# Nanobody swaps against a HIT domain-containing protein from Katanobacteria

Target sequence: MGDSDCLFCDIVRDKKAASRVLETKEFIVIENKYPKAPVHLLVVDKTHREKSDTMAGVYQSENYWDKLFYAVSQAVIKLNLDKIGYKVVINESKYYHYGHEHIHVIGGEIGGVESNEVRL

Starting nanobody, numbered sequentially along the chain: QVQLVESGGGSVQAGGSLRLSCAASGSIYGIYNMGWFRQAPGKEREGVAALNTVLGDTYYANSVKGRFTVSLDNAKNTVYLQMNSLKPEDTALYYCAASRWLLLDDSWPTRYDYWGQGTQVTVSA

Computed backbone of the complex, before any changes:
Amino acid sequence: MGDSDCLFCDIVRDKKAASRVLETKEFIVIENKYPKAPVHLLVVDKTHREKSDTMAGVYQSENYWDKLFYAVSQAVIKLNLDKIGYKVVINESKYYHYGHEHIHVIGGEIGGVESNEVRL
Amino acid sequence: QVQLVESGGGSVQAGGSLRLSCAASGSIYGIYNMGWFRQAPGKEREGVAALNTVLGDTYYANSVKGRFTVSLDNAKNTVYLQMNSLKPEDTALYYCAASRWLLLDDSWPTRYDYWGQGTQVTVSA
């Protein structure tokens, strides 16, 4: 049973969410509810794993980052993101709001401002 | 900015066909969805058809499925709405709209940023 006080655990448990772009064994890819760019996806760990642990290498023997970036690559392929341009952004330490591991995929252009200048 | 200019509206008898065109100009390379909306007098504007310019997916309102086809000519930056088997209830002002958002939710008009002036379609019994 997941942590009932975790936003991302709740999102993972809510299988009815219309925002799911794709899913792998370990991760879901969803549209950010409050997008900051024309493409703003979140790649979310289906298991509650803390960013402090993932960055510390706690799960490195499980090929954690390979599995995470596989989900990213599948989203890039599915949404043809190479055609419009994208960045992958990982917020760490004092820059994240939620410790449950998740990363951003952002892309496209808003009003003449490229997404690479968007603050997350 | 993006400008959208519709054409091809007119009057037709029930069972007939019309083809609407929407020519896009301006900063169009950041437009990821284009769609057609319509508004009959006294009714709310409703989504009719849409096309994702990156993925090629198309979407249709249930009331027009099988009768209407949306398509895009990238070379001309023009989206079309082929309307076949027209019915009197298809009578409306038809708007072309464009969206900078790649993924659209069920809220059809809220994510469309640019709108044309509309072209009238009148279908007589």

All structures and binding outcomes here are predictions from modeled interfaces, not measurements.

## Tyrosine 32 to arginine

The first mutant swaps the nanobody's Tyr32, a CDR1 residue that rests against the target's Pro38, Ile84 and Gly108. The swap is predicted to be harmful. The mutant has no reliable docking position, perhaps because a flexible, charged side chain is a poor substitute for a ring on this largely nonpolar patch.

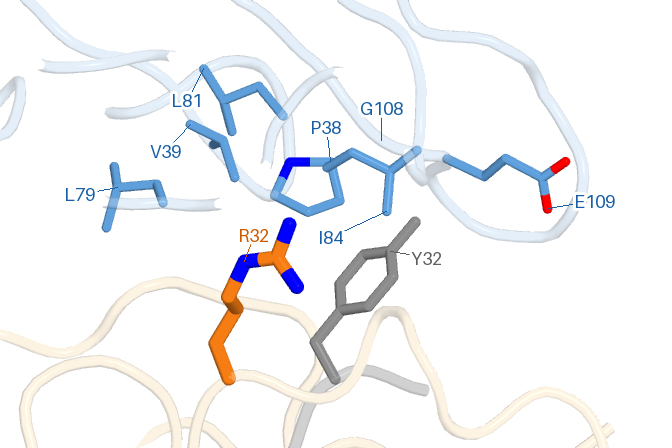
Tyrosine 32 to arginine near target Pro38, Ile84 and Gly108, with the old side chain gray, the new one orange and target residues blue. Only one of the repeated predictions is pictured each time, with dashes for its possible hydrogen bonds; the text goes by what most predictions agree on, which may be fewer bonds.

## Leucine 102 to isoleucine and arginine 111 to tyrosine

In CDR3, Leu102 touches the target's Val39 and makes a backbone-to-backbone hydrogen bond with its Pro38, while Arg111 forms a salt bridge with its Glu31. Predicted affinity decreases, and the binding mode becomes uncertain. Tyrosine cannot keep the salt bridge, and isoleucine branches closer to the backbone than leucine does. Either change could be responsible.

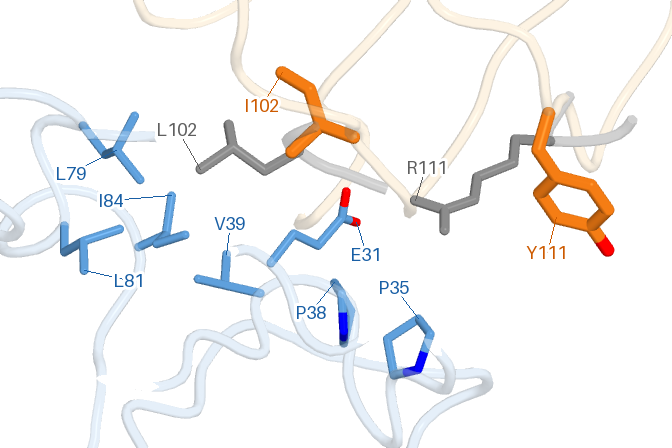
Leucine 102 to isoleucine and arginine 111 to tyrosine, laid onto the earlier pose near target Glu31, Pro38 and Val39.

## Tyrosine 29 to arginine and tyrosine 32 to methionine

Both swaps fall in CDR1, where Tyr29 lies against the target's Glu109 and Tyr32 against its Pro38, Ile84 and Gly108. This mutant is a poorer predicted binder than the starting design and cannot be placed with confidence. Arginine could in principle pair with Glu109, but losing both aromatic rings may cost more. The separate effects are unknown.

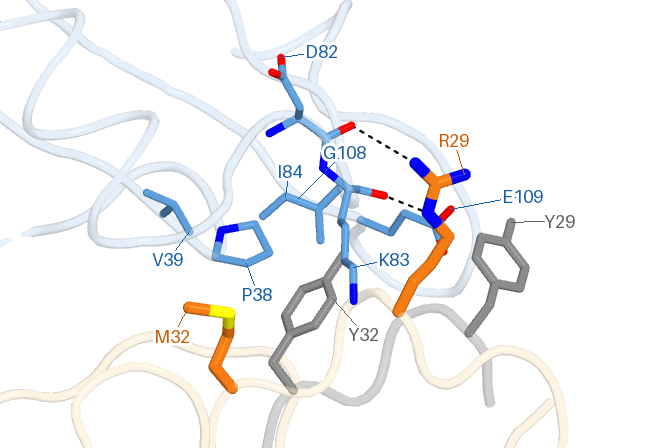
Tyrosine 29 to arginine and tyrosine 32 to methionine, near target Pro38, Ile84, Gly108 and Glu109.

## Valine 54 to glutamate

Val54, in CDR2, sits against Lys83 and Ile84 of a target helix. The swap is predicted to destabilize the complex, and no dependable pose emerges. Although lysine offers an opposite charge, the price of moving a carboxylate out of water and next to isoleucine may outweigh that attraction.

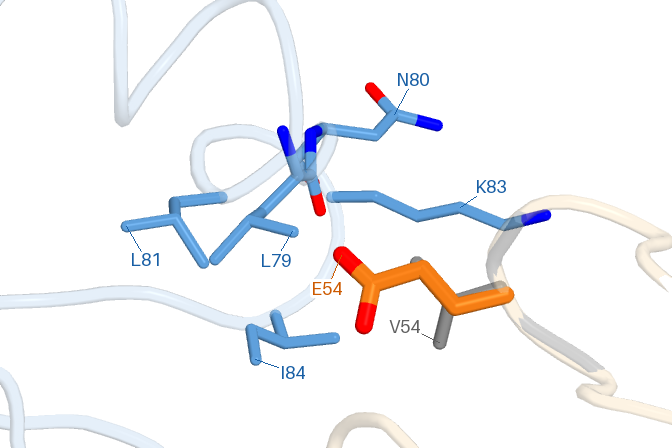
Valine 54 to glutamate, laid onto the earlier pose near target Leu79, Lys83 and Ile84.

## Tyrosine 29 to phenylalanine and leucine 102 to serine

This mutant takes the hydroxyl off Tyr29, which touches the target's Glu109, and shortens Leu102, which meets its Pro38 and Val39. It is predicted to bind more weakly, with its placement unresolved. Small, polar serine is the more drastic change and may leave Val39 uncovered, but a cost from phenylalanine cannot be excluded.

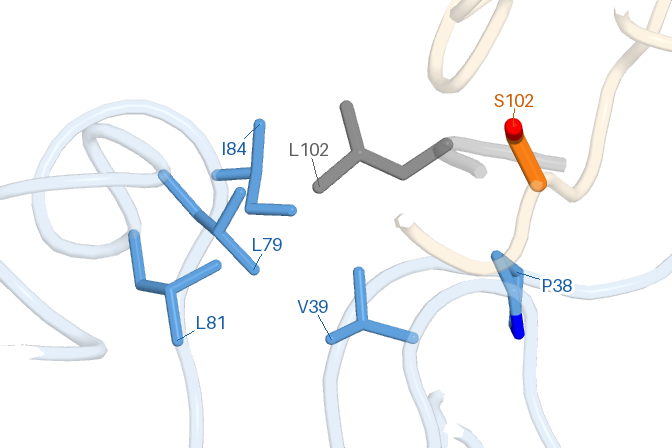
Leucine 102 to serine, laid onto the earlier pose near target Pro38 and Val39.

## Leucine 102 to proline

Here Leu102 changes alone, at the point where the nanobody's backbone bonds to the target's Pro38. Predicted affinity decreases, and the model settles on no clear arrangement. Proline lacks an amide hydrogen and restricts the backbone, so it may disturb that bond as well as giving up leucine's reach toward Val39.

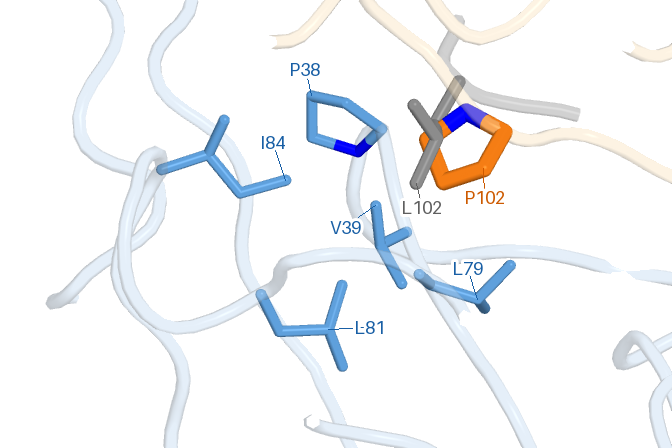
Leucine 102 to proline, near target Pro38, Val39 and Leu79.

## Leucine 102 to alanine

Alanine keeps an ordinary backbone but trims away most of the side chain that touches the target's Val39. The swap is predicted to be harmful, and the docking is uncertain. Backbone hydrogen bonding alone therefore seems insufficient. A need for leucine's nonpolar bulk and shape would fit all the swaps at this position.

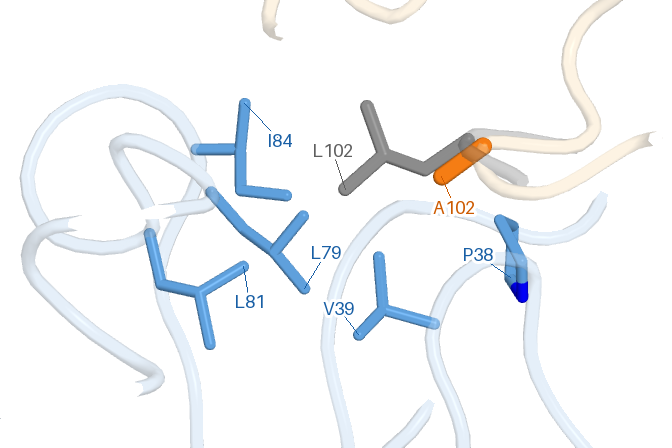
Leucine 102 to alanine, near target Pro38, Val39 and Leu79.

## Aspartate 113 to asparagine

Asp113, in CDR3, has no lasting contact with the target, and the swap removes its charge with little change in size. The mutant is predicted to bind much more tightly and replaces the starting design as the running best.

Asn113 also stays clear of the target, but the nanobody shifts. Its Tyr29 gains contacts with the target's Asn80 and Lys83, and its Tyr32 trades Pro38 for Val39. In CDR2, Val54 leaves the target's Ile84 and Leu55 leaves its Leu79. The effect appears indirect, possibly through the shape or charge of CDR3.

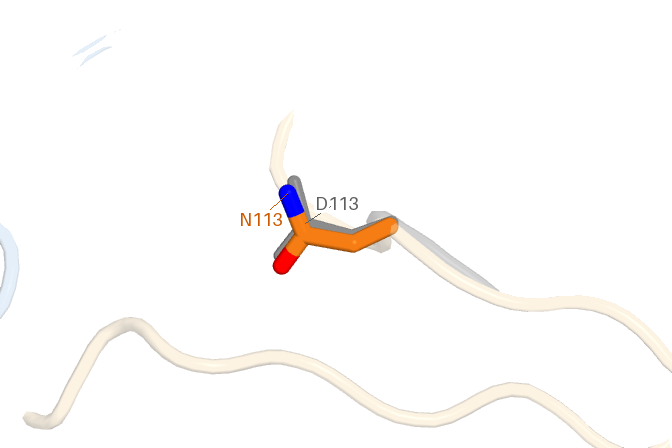
Aspartate 113 to asparagine, with the old nanobody laid onto the new pose and no target residue close enough to draw.

## Isoleucine 28 to threonine

With Asn113 in place, the next swap is at Ile28, a CDR1 residue that does not regularly touch the target. It is predicted to be harmless, leaving affinity about the same. Thr28 makes no consistent contact either, which may explain why a smaller, more polar residue is tolerated. The running best keeps isoleucine.

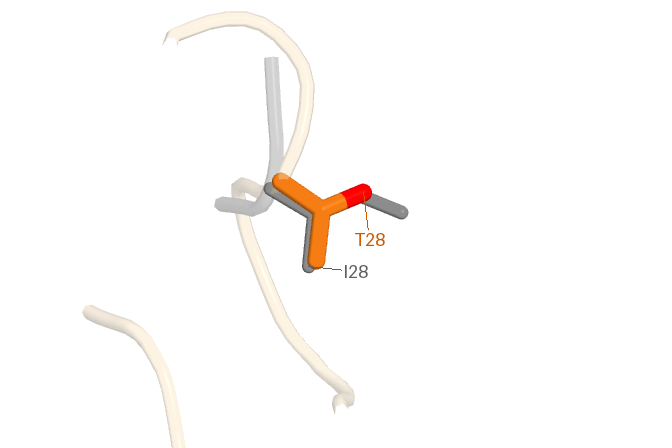
Isoleucine 28 to threonine, with no target residue close enough to draw.

## Tyrosine 29 to asparagine

In the running best, Tyr29 leans on the target's Asn80 and Lys83. Predicted affinity decreases sharply with this swap. Asn29 holds no stable contact, and the nanobody changes position. A long aromatic side chain can lie along the hydrocarbon stem of a lysine, whereas asparagine is probably too short and polar to do so.

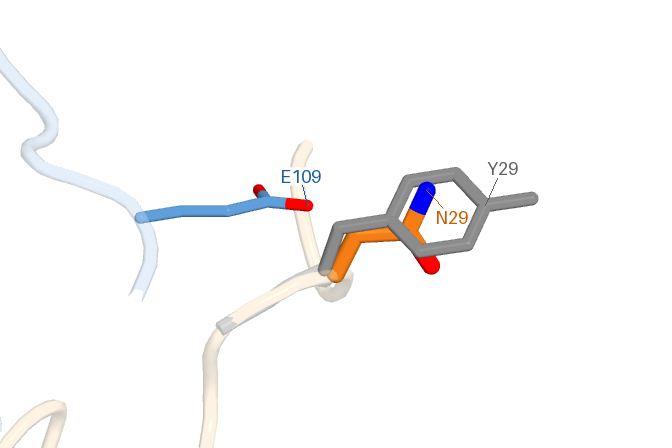
Tyrosine 29 to asparagine, with the old nanobody laid onto the new pose near target Glu109.

## Isoleucine 28 to threonine and tyrosine 112 to isoleucine

This mutant pairs the earlier CDR1 swap with one in CDR3. Neither Ile28 nor Tyr112 has a persistent partner on the target. The pair is predicted to stabilize the complex, and both swaps join Asn113 in the running best.

The new residues also stay off the target, so contacts do not explain the gain. Since Thr28 alone made little difference, Ile112 is the likelier source, either by itself or together with Thr28.

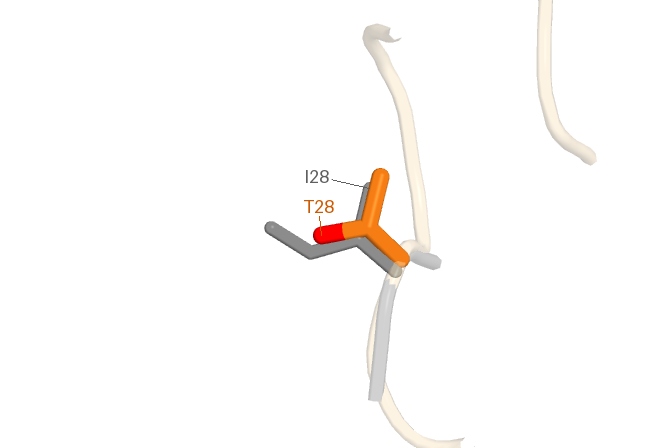
Isoleucine 28 to threonine, with no target residue near enough to appear.

## Tyrosine 32 to threonine

Tyr32 now nestles among the target's Val39, Leu79 and Ile84 and hydrogen-bonds to the backbone of Leu79. The mutant is a much poorer predicted binder, with no trustworthy pose. Threonine has a hydroxyl too, but it probably can neither reach that backbone nor fill the space the ring occupied.

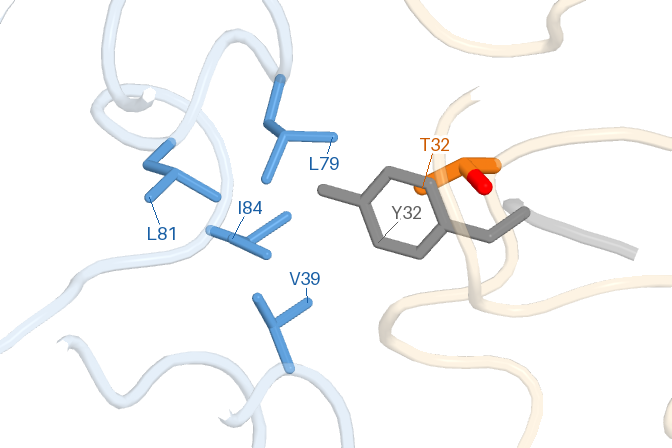
Tyrosine 32 to threonine, near target Val39, Leu79 and Ile84.

## Tryptophan 101 to arginine and arginine 111 to valine

In CDR3, Trp101 covers Pro35, Ala37 and Pro38 of a target loop, while Arg111 now only grazes Pro35. Together, the swaps are predicted to be very harmful. Arg101 just brushes the two prolines, and Val111 has no regular contact. Proline rings stack well on aromatic faces, so losing tryptophan is a plausible cause, though neither swap is tested alone.

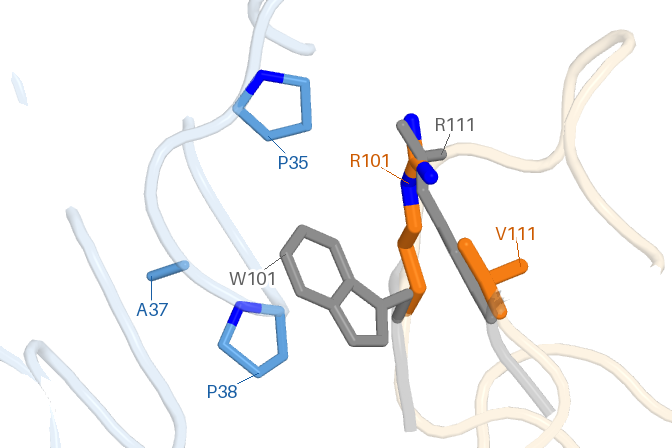
Tryptophan 101 to arginine and arginine 111 to valine, near target Pro35, Ala37 and Pro38.

## Leucine 103 to aspartate

Leu103, in CDR3, lies against the target's Glu31 and Pro35, and its backbone hydrogen-bonds to Glu31. The mutant is predicted to bind far more weakly and finds no convincing position. Aspartate likely gives up nonpolar contact while bringing a repelling negative charge next to the glutamate.

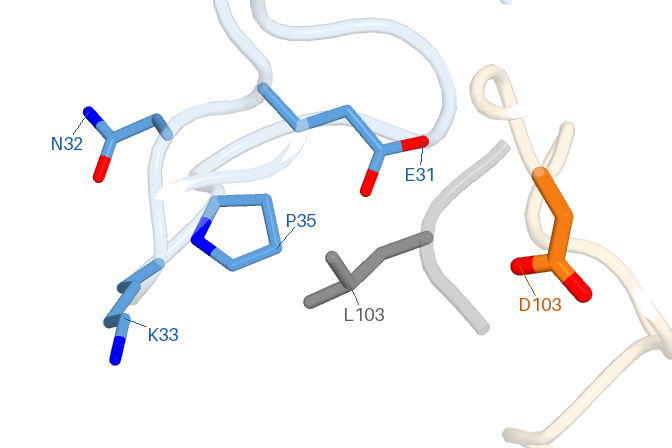
Leucine 103 to aspartate, near target Glu31, Lys33 and Pro35.

## Tyrosine 32 to glycine

This swap removes the whole side chain that touches the target's Val39, Leu79 and Ile84 and bonds to the Leu79 backbone. It is predicted to destabilize the complex severely, leaving the pose undetermined. Glycine presumably empties the site and loosens CDR1. As with the other replacements here, nothing reproduces tyrosine's ring and distant hydroxyl.

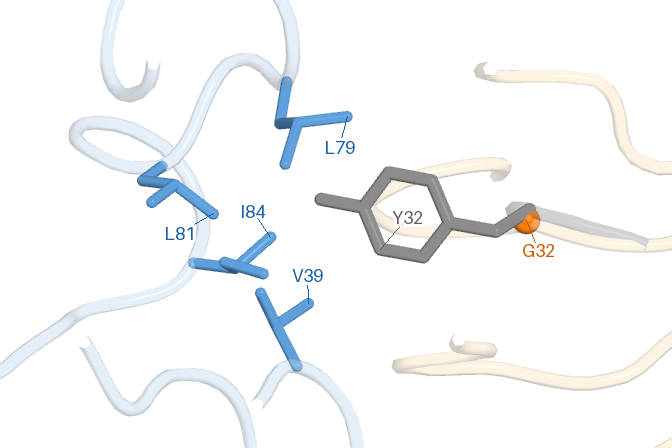
Tyrosine 32 to glycine, laid onto the earlier pose near target Val39, Leu79 and Ile84.

## The final design and what the target favors

The best design carries isoleucine 28 to threonine, tyrosine 112 to isoleucine and aspartate 113 to asparagine. It is predicted to bind much more tightly than the starting nanobody, and its interface is modeled with confidence.

Final sequence: QVQLVESGGGSVQAGGSLRLSCAASGSTYGIYNMGWFRQAPGKEREGVAALNTVLGDTYYANSVKGRFTVSLDNAKNTVYLQMNSLKPEDTALYYCAASRWLLLDDSWPTRINYWGQGTQVTVSA

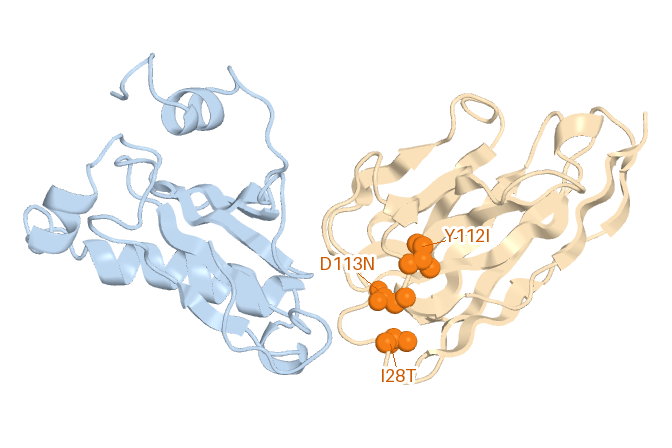
The final complex, with the target pale blue, the nanobody pale orange and the side chains that differ from the start as orange spheres.

The predictions favor aromatic and nonpolar side chains at the interface. In CDR1, they favor Tyr29 against the target's Lys83, and Tyr32 among its Val39, Leu79 and Ile84, with a hydrogen bond to the Leu79 backbone. In CDR2, nonpolar Val54 meets the target's Lys78 and Leu79, while Leu55, never swapped, meets its Val21.

In CDR3, the modeled interface relies on Trp101's broad ring over the target's Pro35, Ala37 and Pro38. Leu102 supplies bulk against the target's Glu31, Val39 and Leu79, and Leu103 against its Glu31 and Pro35. The backbones of these leucines bond to Pro38 and Glu31, respectively.

The predictions disfavor shrinking these side chains, adding charge at 32, 54 or 103, and placing proline at 102. The nanobody's Asp57 remains close to the like-charged target Glu31, a possible liability that is untested. The predicted gains come from outside the direct contacts, favoring neutral asparagine at 113 and probably isoleucine at 112 while the contacting residues are kept.